User: The target is the STAS domain-containing protein from Novimethylophilus.

Target sequence: MALIEQQGQRLVIRGAMTVETVGTLLNESLPLLAADVEIDLGEVDDVDSSAISLMFEWLRLAQDRKVAVTYANLPSTMISLAKLYEVLEIIPQRAGAAH

Starting nanobody, numbered sequentially: QVQLVESGGGLVQAGGSLRLSCAVSGRTFSEYIMGWFRQAPGKEREFVATITRSGRGALYADSVKGRFTISRDTAKNMVFLQMNSLKIEDTALYYCAVLREGSGGYIFGPNNYDYWGQGTQVTVSS

Here is the predicted structure of the unmutated complex.
Amino acid sequence: MALIEQQGQRLVIRGAMTVETVGTLLNESLPLLAADVEIDLGEVDDVDSSAISLMFEWLRLAQDRKVAVTYANLPSTMISLAKLYEVLEIIPQRAGAAH
Amino acid sequence: QVQLVESGGGLVQAGGSLRLSCAVSGRTFSEYIMGWFRQAPGKEREFVATITRSGRGALYADSVKGRFTISRDTAKNMVFLQMNSLKIEDTALYYCAVLREGSGGYIFGPNNYDYWGQGTQVTVSS
């Protein structure tokens, strides 16, 4: 189960970001990437490698639409996956939002 | 100061392959995140691929994924783009570039890159 909710300039993702949910999250996010947003991952409770792929797809869409996307509150499992694939340094994160 | 020189472009038939090279001058080549961009006539400069400092992380534009491979050789201060299964729409001037320090990891926009080569032309014929 996965949910995406817009709270002003913040998109909050809740639940799973896995192979079963990332397609739905992408489709539902399409109208929400119309302005600069911060995508808050702090309530994501299940991830697999497809989560990393979705994060880069959102960045591609953001570039195409000339809006900025920044990530916040990456779960520790997501950080571990990004390190494993050695792409953490190319995931934009807001300063002070990562603890 | 960083200087970049691309090479390996040329004329190739659709379905063919080319390997582009980017020679990087500088003392600390391994400290740079490197990218390839391309520009077709009348179009904006387009992201093609980025490779991380270690050379083990790479990201590609959807239009080239599965056909192009970015790599680097730190000992030789070289970045490469292997281009397979070339299509007419791959025709462009190809640039290598260095991601700006302080860009925050935003790799897809050309305005986030500070140093650029002069480019090497790739022309794909039918």
């Amino acid at each position: 189960m996965a949910l995406i909710e817009q709270q002003g300039q913040r998109l909050v993702i809740r639940g799973a970001m896995t192979v079963e949910t990332v397609g739905t999250l992408l489709n539902e996010s399409l109208p929400l990437l119309a302005a600069d947003v911060e995508i808050d991952l702090g309530e994501v409770d299940d991830v697999d490698s497809s989560a990393i792929s979705l994060m880069f797809e959102w960045l591609r869409l953001a570039q195409d639409r000339k809006v900025a996307v920044t990530y916040a509150n990456l779960p520790s499992t997501m950080i571990s996956l990004a390190k494993l694939y050695e792409v953490l340094e190319i995931i934009p994160q807001r300063a002070g939002a990562a603890h | 100061q960083v200087q970049l020189v691309e090479s390996g472009g040329g004329l190739v038939q659709a379905g063919g392959s080319l390997r582009l090279s980017c020679a990087v001058s500088g003392r600390t080549f391994s400290e740079y995140i490197m990218g390839w961009f391309r520009q077709a006539p009348g179009k904006e400069r387009e992201f093609v691929a980025t490779i991380t400092r270690s050379g083990r992380g790479a990201l590609y534009a959807d239009s080239v994924k599965g056909r192009f491979t970015i790599s680097r050789d730190t000992a030789k201060n070289m970045v490469f783009l292997q281009m397979n299964s070339l299509k007419i729409e791959d025709t462009a001037l190809y640039y290598c570039a260095v991601l700006r320090e302080g860009s925050g990891g935003y790799i897809f926009g050309p305005n986030n890159y500070d140093y650029w080569g002069q480019g090497t032309q790739v022309t794909v014929s039918s």

Advisor: All structures and binding effects described here are model predictions and should not be taken as experimental findings.

User: The binder's F108, in CDR3, rests against the target's F56, L59, R60 and Q63. What does F108N do?

Advisor: It is predicted to diminish binding sharply, and the mutant has no reliable placement on the target. A small polar amide probably cannot cover the helical surface that the phenyl ring does. The starting design remains the template, on which each mutant is built.

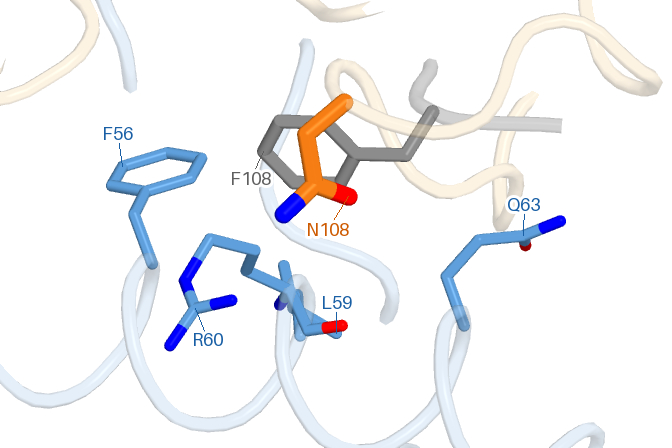
F108N beside target F56, L59, R60 and Q63, with the old side chain in gray, the new one in orange and target residues in blue. In every panel, a dashed line is a polar contact in that particular model; the text counts only contacts that most of the models share.

User: What about F108L, against the same four target residues?

Advisor: This is predicted to be highly deleterious, with no dependable bound structure. Leucine is hydrophobic but smaller than phenylalanine and not flat, which suggests that the site needs size or shape as well.

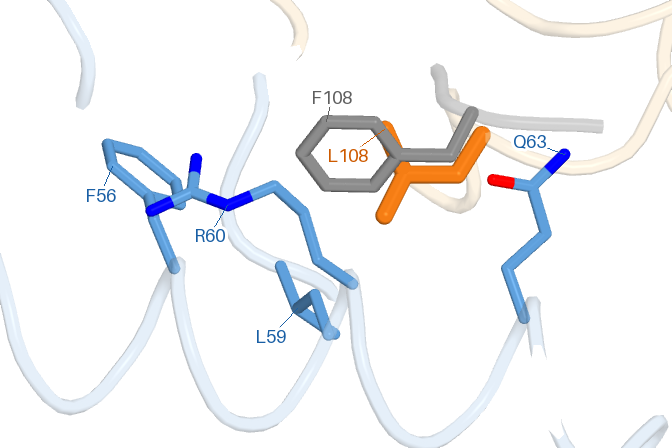
F108L with target F56, L59, R60 and Q63.

User: G104, also in the binder's CDR3, only grazes the target's I91 and P92. How does G104L fare?

Advisor: It is expected to hurt badly, and the docking becomes uncertain. The slight original contacts don't explain so large an effect. The loop may need glycine's backbone freedom, or may lack room for a side chain.

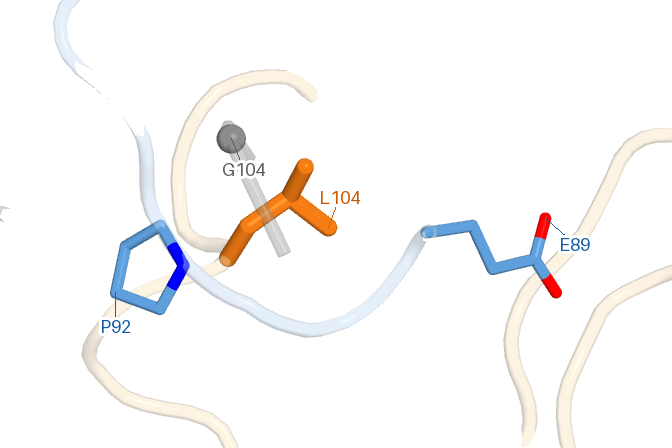
G104L near target E89 and P92.

User: The binder's G57, in CDR2, brushes target Y85, E86 and V87, while its G109 makes a backbone hydrogen bond to target Q63. What happens with G57Y/G109A?

Advisor: The pair is computed to be unfavorable. Y57 leans on target V87, but A109 only skims Q63, without the hydrogen bond. The binder's T52 also loses contact with target E89 and I90, and its R53 loses a backbone hydrogen bond to E89. The tyrosine may displace CDR2, though either substitution could be responsible.

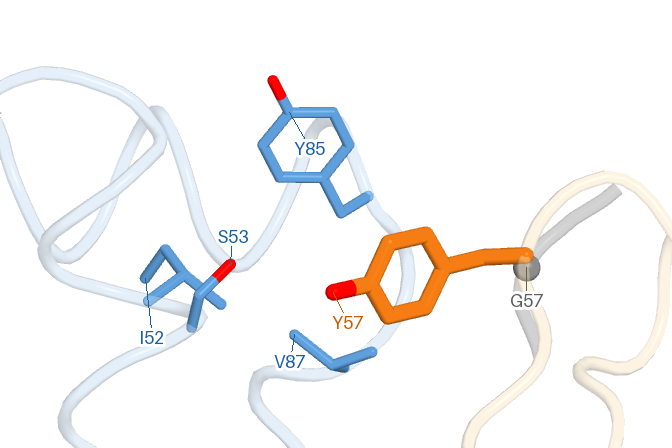
G57Y with target I52, S53, Y85 and V87, the old binder overlaid on the new pose.

User: And G109S alone, at the glycine bonded to target Q63?

Advisor: The substitution is predicted to be damaging. Like alanine, serine loses the hydrogen bond and keeps only a faint contact with Q63. Even a small side chain may shift the backbone out of bonding position.

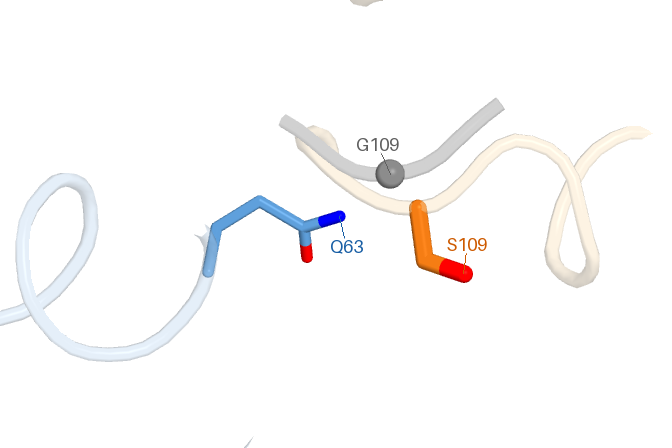
G109S beside target Q63.

User: The binder's S54 hydrogen-bonds to target E86. Its Y106 hydrogen-bonds to target T70 and the V69 backbone, and lies against P92. What does S54A/Y106F give?

Advisor: It is predicted to diminish binding. Each substitution removes a hydroxyl. A54 is left just within reach of E86, and F106 sits against T70 and P92 with neither hydrogen bond. Losing these polar links is the likely cost, but the share of each position is unknown.

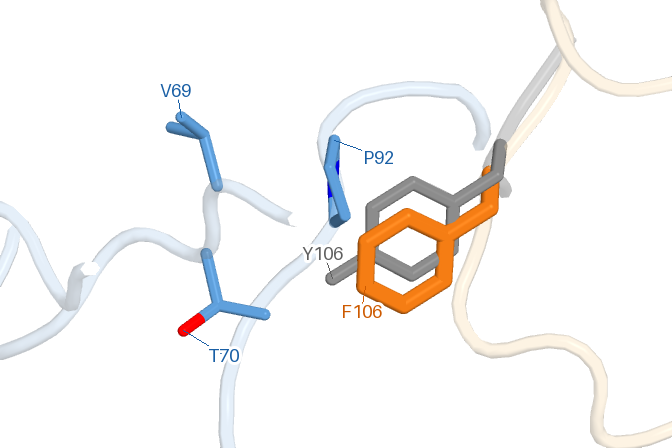
Y106F with target V69, T70 and P92.

User: In CDR1, the binder's I33 contacts target E89 and I90. What about I33A/F108L, which also replaces the ring lying on target F56, L59, R60 and Q63?

Advisor: Together they are computed to be strongly unfavorable, and no convincing complex emerges. Alanine would offer I90 less hydrophobic surface, but F108L is very damaging by itself, so this says little about position 33.

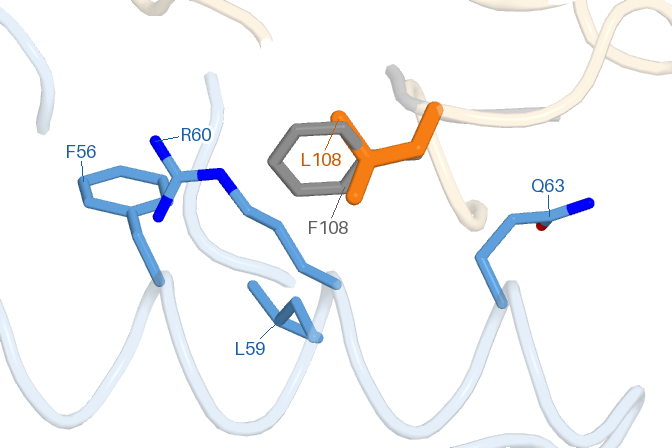
F108L with target F56, L59, R60 and Q63, the mutant overlaid on the template's pose.

User: The ring of F108 touches target R60 as well as F56, L59 and Q63. How does F108E do?

Advisor: Glutamate is predicted to be severely damaging, leaving the binding mode unresolved. It could in principle pair with R60, but it gives up the ring and would put a charge beside the nonpolar F56 and L59, which probably costs much more.

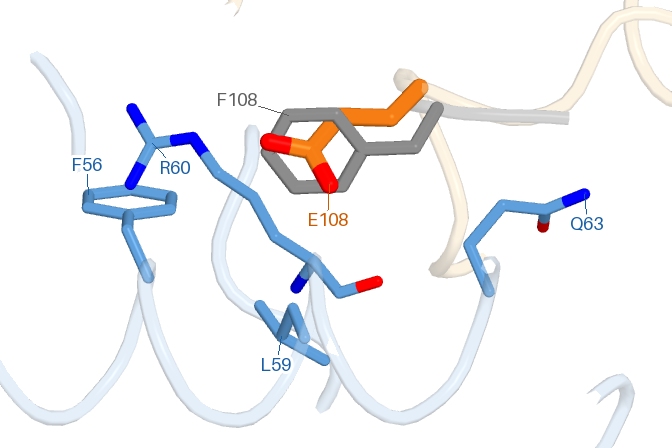
F108E with target F56, L59, R60 and Q63, the mutant overlaid on the template's pose.

User: The binder's I107 sits against target I90, and its P110 lightly touches target Q63. What is the effect of I107N/P110G?

Advisor: A large loss of binding is predicted, with no trustworthy pose. Asparagine is a poor partner for isoleucine, and replacing proline with glycine may loosen the loop that presents binder residue 108. The two effects cannot be separated here.

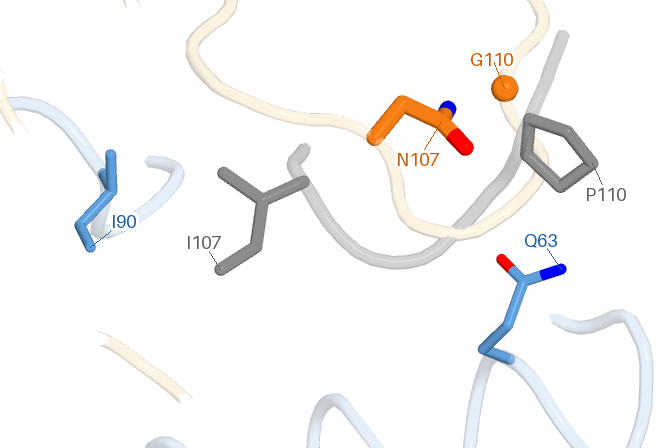
I107N/P110G with target Q63 and I90, the mutant overlaid on the template's pose.

User: What if F108V puts valine against target F56, L59, R60 and Q63?

Advisor: That is expected to hurt considerably, and the nanobody again finds no clear position. Valine is shorter even than leucine and presumably cannot span these residues.

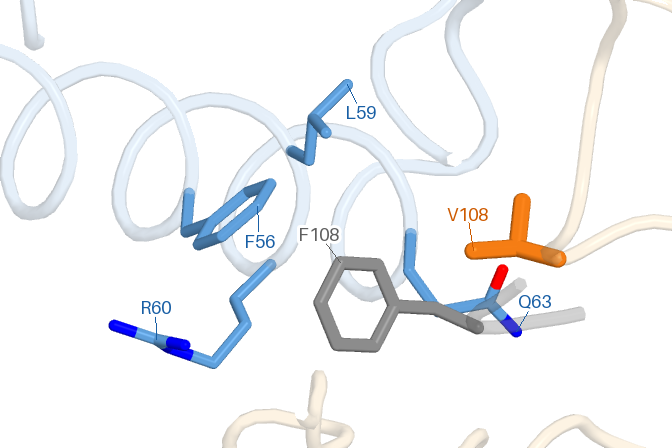
F108V with target F56, L59, R60 and Q63.

User: The binder's own L59, in CDR2, nestles against target F56, V87 and I90, and its G57 skims target Y85, E86 and V87. What does G57I/L59W do?

Advisor: The combination is predicted to be strongly deleterious, and its placement is unreliable. Both substitutions add bulk near V87 and may overcrowd a patch that leucine already fits, though neither is tested alone.

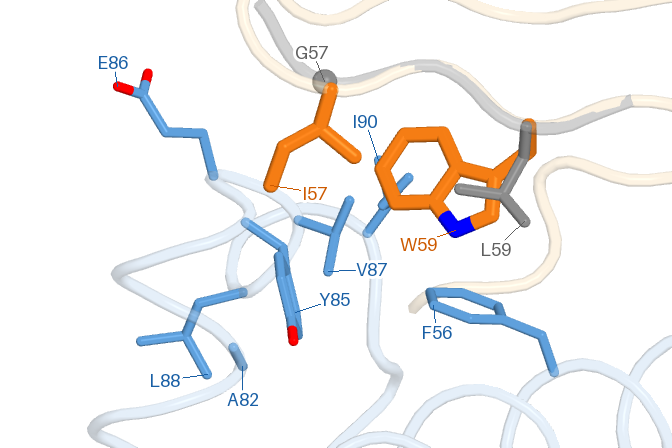
G57I/L59W with target F56, A82, Y85, E86, V87, L88 and I90, the mutant overlaid on the template's pose.

User: The binder's T52 lies against target E89 and I90. How does T52S/F108L turn out, given the ring's contacts with target F56, L59, R60 and Q63?

Advisor: It is computed to be very unfavorable, without a well-defined complex. Serine lacks threonine's methyl group, but F108L is enough to account for the outcome, so the effect of T52S stays unknown.

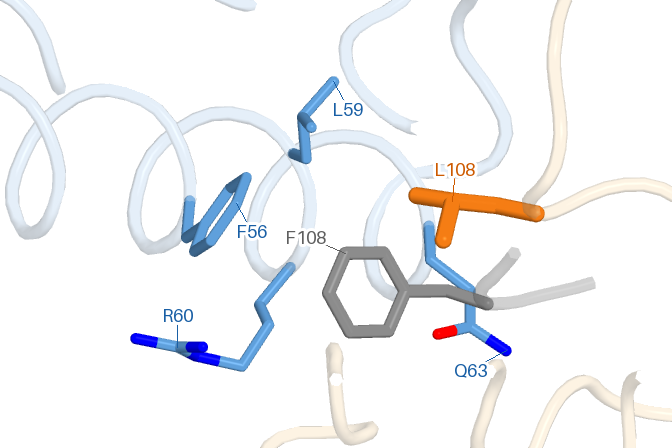
F108L, from the T52S/F108L mutant, with target F56, L59, R60 and Q63.

User: The binder's A58 makes only glancing contact with target V87. What about A58V/F108Y, which also changes the residue on target F56, L59, R60 and Q63?

Advisor: This pair is predicted to boost binding, and it becomes the template. Y108 keeps all four contacts, while V58 has no steady contact with the target. The gain comes despite the loss of a backbone hydrogen bond from binder Y60 to target R60.

Tyrosine preserves the flat ring missing from asparagine, leucine, glutamate and valine, which supports an aromatic preference at 108. The contacts don't explain the improvement itself, however, and neither substitution can take sole credit.

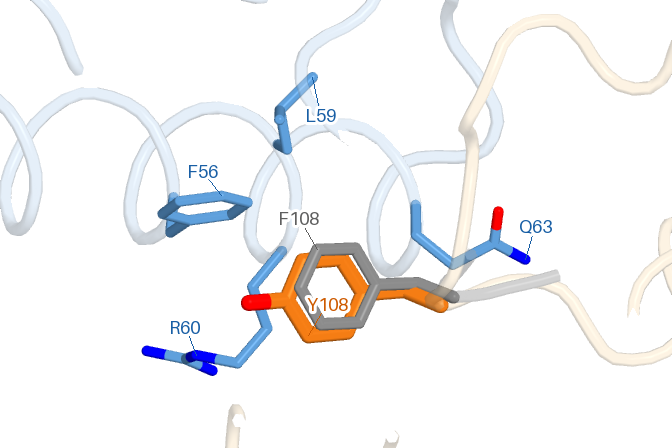
F108Y with target F56, L59, R60 and Q63.

User: In this template, the binder's Y106 touches target L59, V69 and P92, and hydrogen-bonds to T70 and the V69 backbone. What does Y106V do?

Advisor: It is predicted to diminish binding greatly. Only the P92 contact survives. Valine is short and has no polar group, so it probably cannot reach or bond to the target strand carrying V69 and T70.

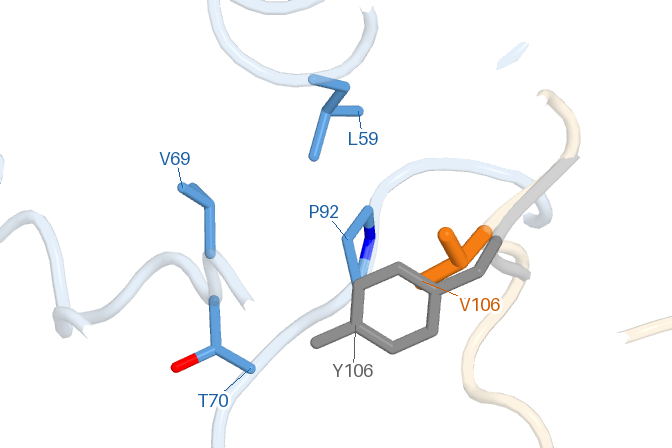
Y106V with target L59, V69, T70 and P92.

User: And L59D/Y106G? That replaces the binder's leucine on target F56, V87 and I90, and its tyrosine on target L59, V69, T70 and P92.

Advisor: The mutant is expected to hurt binding severely and yields no credible docked structure. Aspartate brings a charge to a hydrophobic patch, and glycine removes the whole side chain that reaches the strand. Either could be enough.

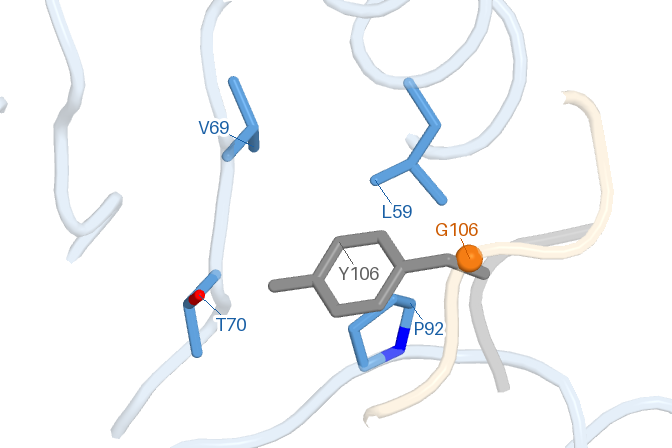
Y106G with target L59, V69, T70 and P92, the mutant overlaid on the template's pose.

User: What about Y106R, at the same tyrosine that bonds to target V69 and T70 and touches L59 and P92?

Advisor: Arginine is predicted to be beneficial, and this mutant becomes the template. R106 keeps both hydrogen bonds and the P92 contact, though it no longer presses against target L59 or V69. Elsewhere, the binder's R53 gains close contact with target E89.

Unlike phenylalanine, valine and glycine, both tyrosine and arginine are long and end in a hydrogen-bond donor. That combination seems to matter more here than a ring, although the contacts don't settle why arginine comes out ahead.

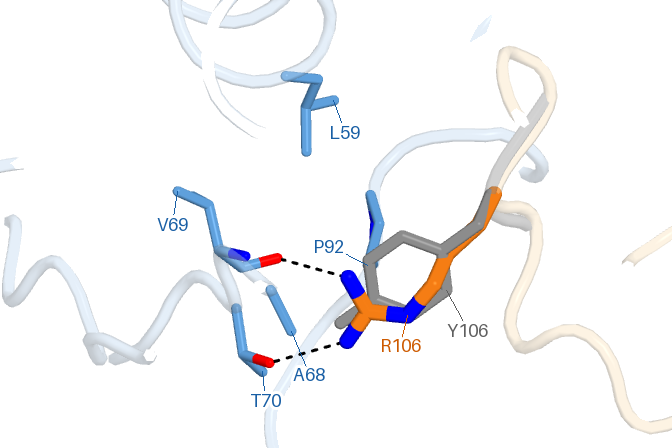
Y106R with target L59, A68, V69, T70 and P92.

User: Which design is best overall?

Advisor: The one carrying A58V/Y106R/F108Y. It is predicted to bind far better than the starting nanobody, with moderate confidence in the modelled interface.

Final sequence: QVQLVESGGGLVQAGGSLRLSCAVSGRTFSEYIMGWFRQAPGKEREFVATITRSGRGVLYADSVKGRFTISRDTAKNMVFLQMNSLKIEDTALYYCAVLREGSGGRIYGPNNYDYWGQGTQVTVSS

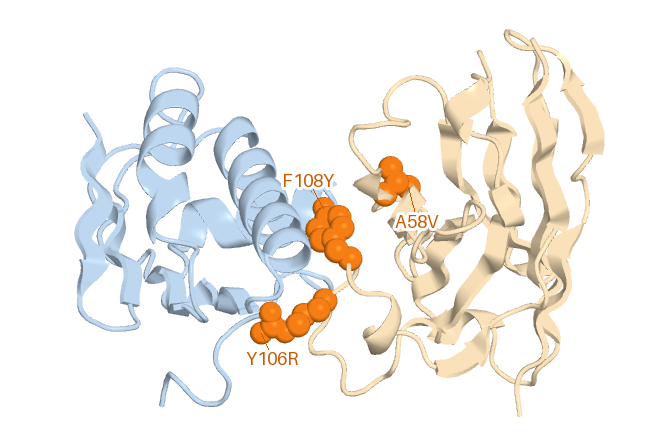
The whole final complex, with the target in pale blue, the binder in pale orange and side chains that differ from the start as orange spheres.

User: What does this target want from a binder?

Advisor: The predictions favor an aromatic residue at binder position 108, which in the final design lies against target L59, R60 and Q63. At 106 they favor a long hydrogen-bond donor, arginine over tyrosine, that reaches target T70 and the V69 backbone while resting on P92.

Target I90 anchors a largely hydrophobic cluster of the binder's I33, T52, L59 and I107, with that leucine also covering target F56. Around it, binder R53 forms a salt bridge with target E89, R56 with E86 and D62 with R60, while S54 hydrogen-bonds to E86. These binder residues look worth keeping, though they are changed only in pairs or not at all.

The predictions argue against the smaller, nonaromatic side chains tried at 108, loss of the donor at 106, and replacement of glycine by leucine at 104 or serine at 109. Less directly, they disfavor extra bulk at binder positions 57 and 59, and polar or charged residues facing target I90.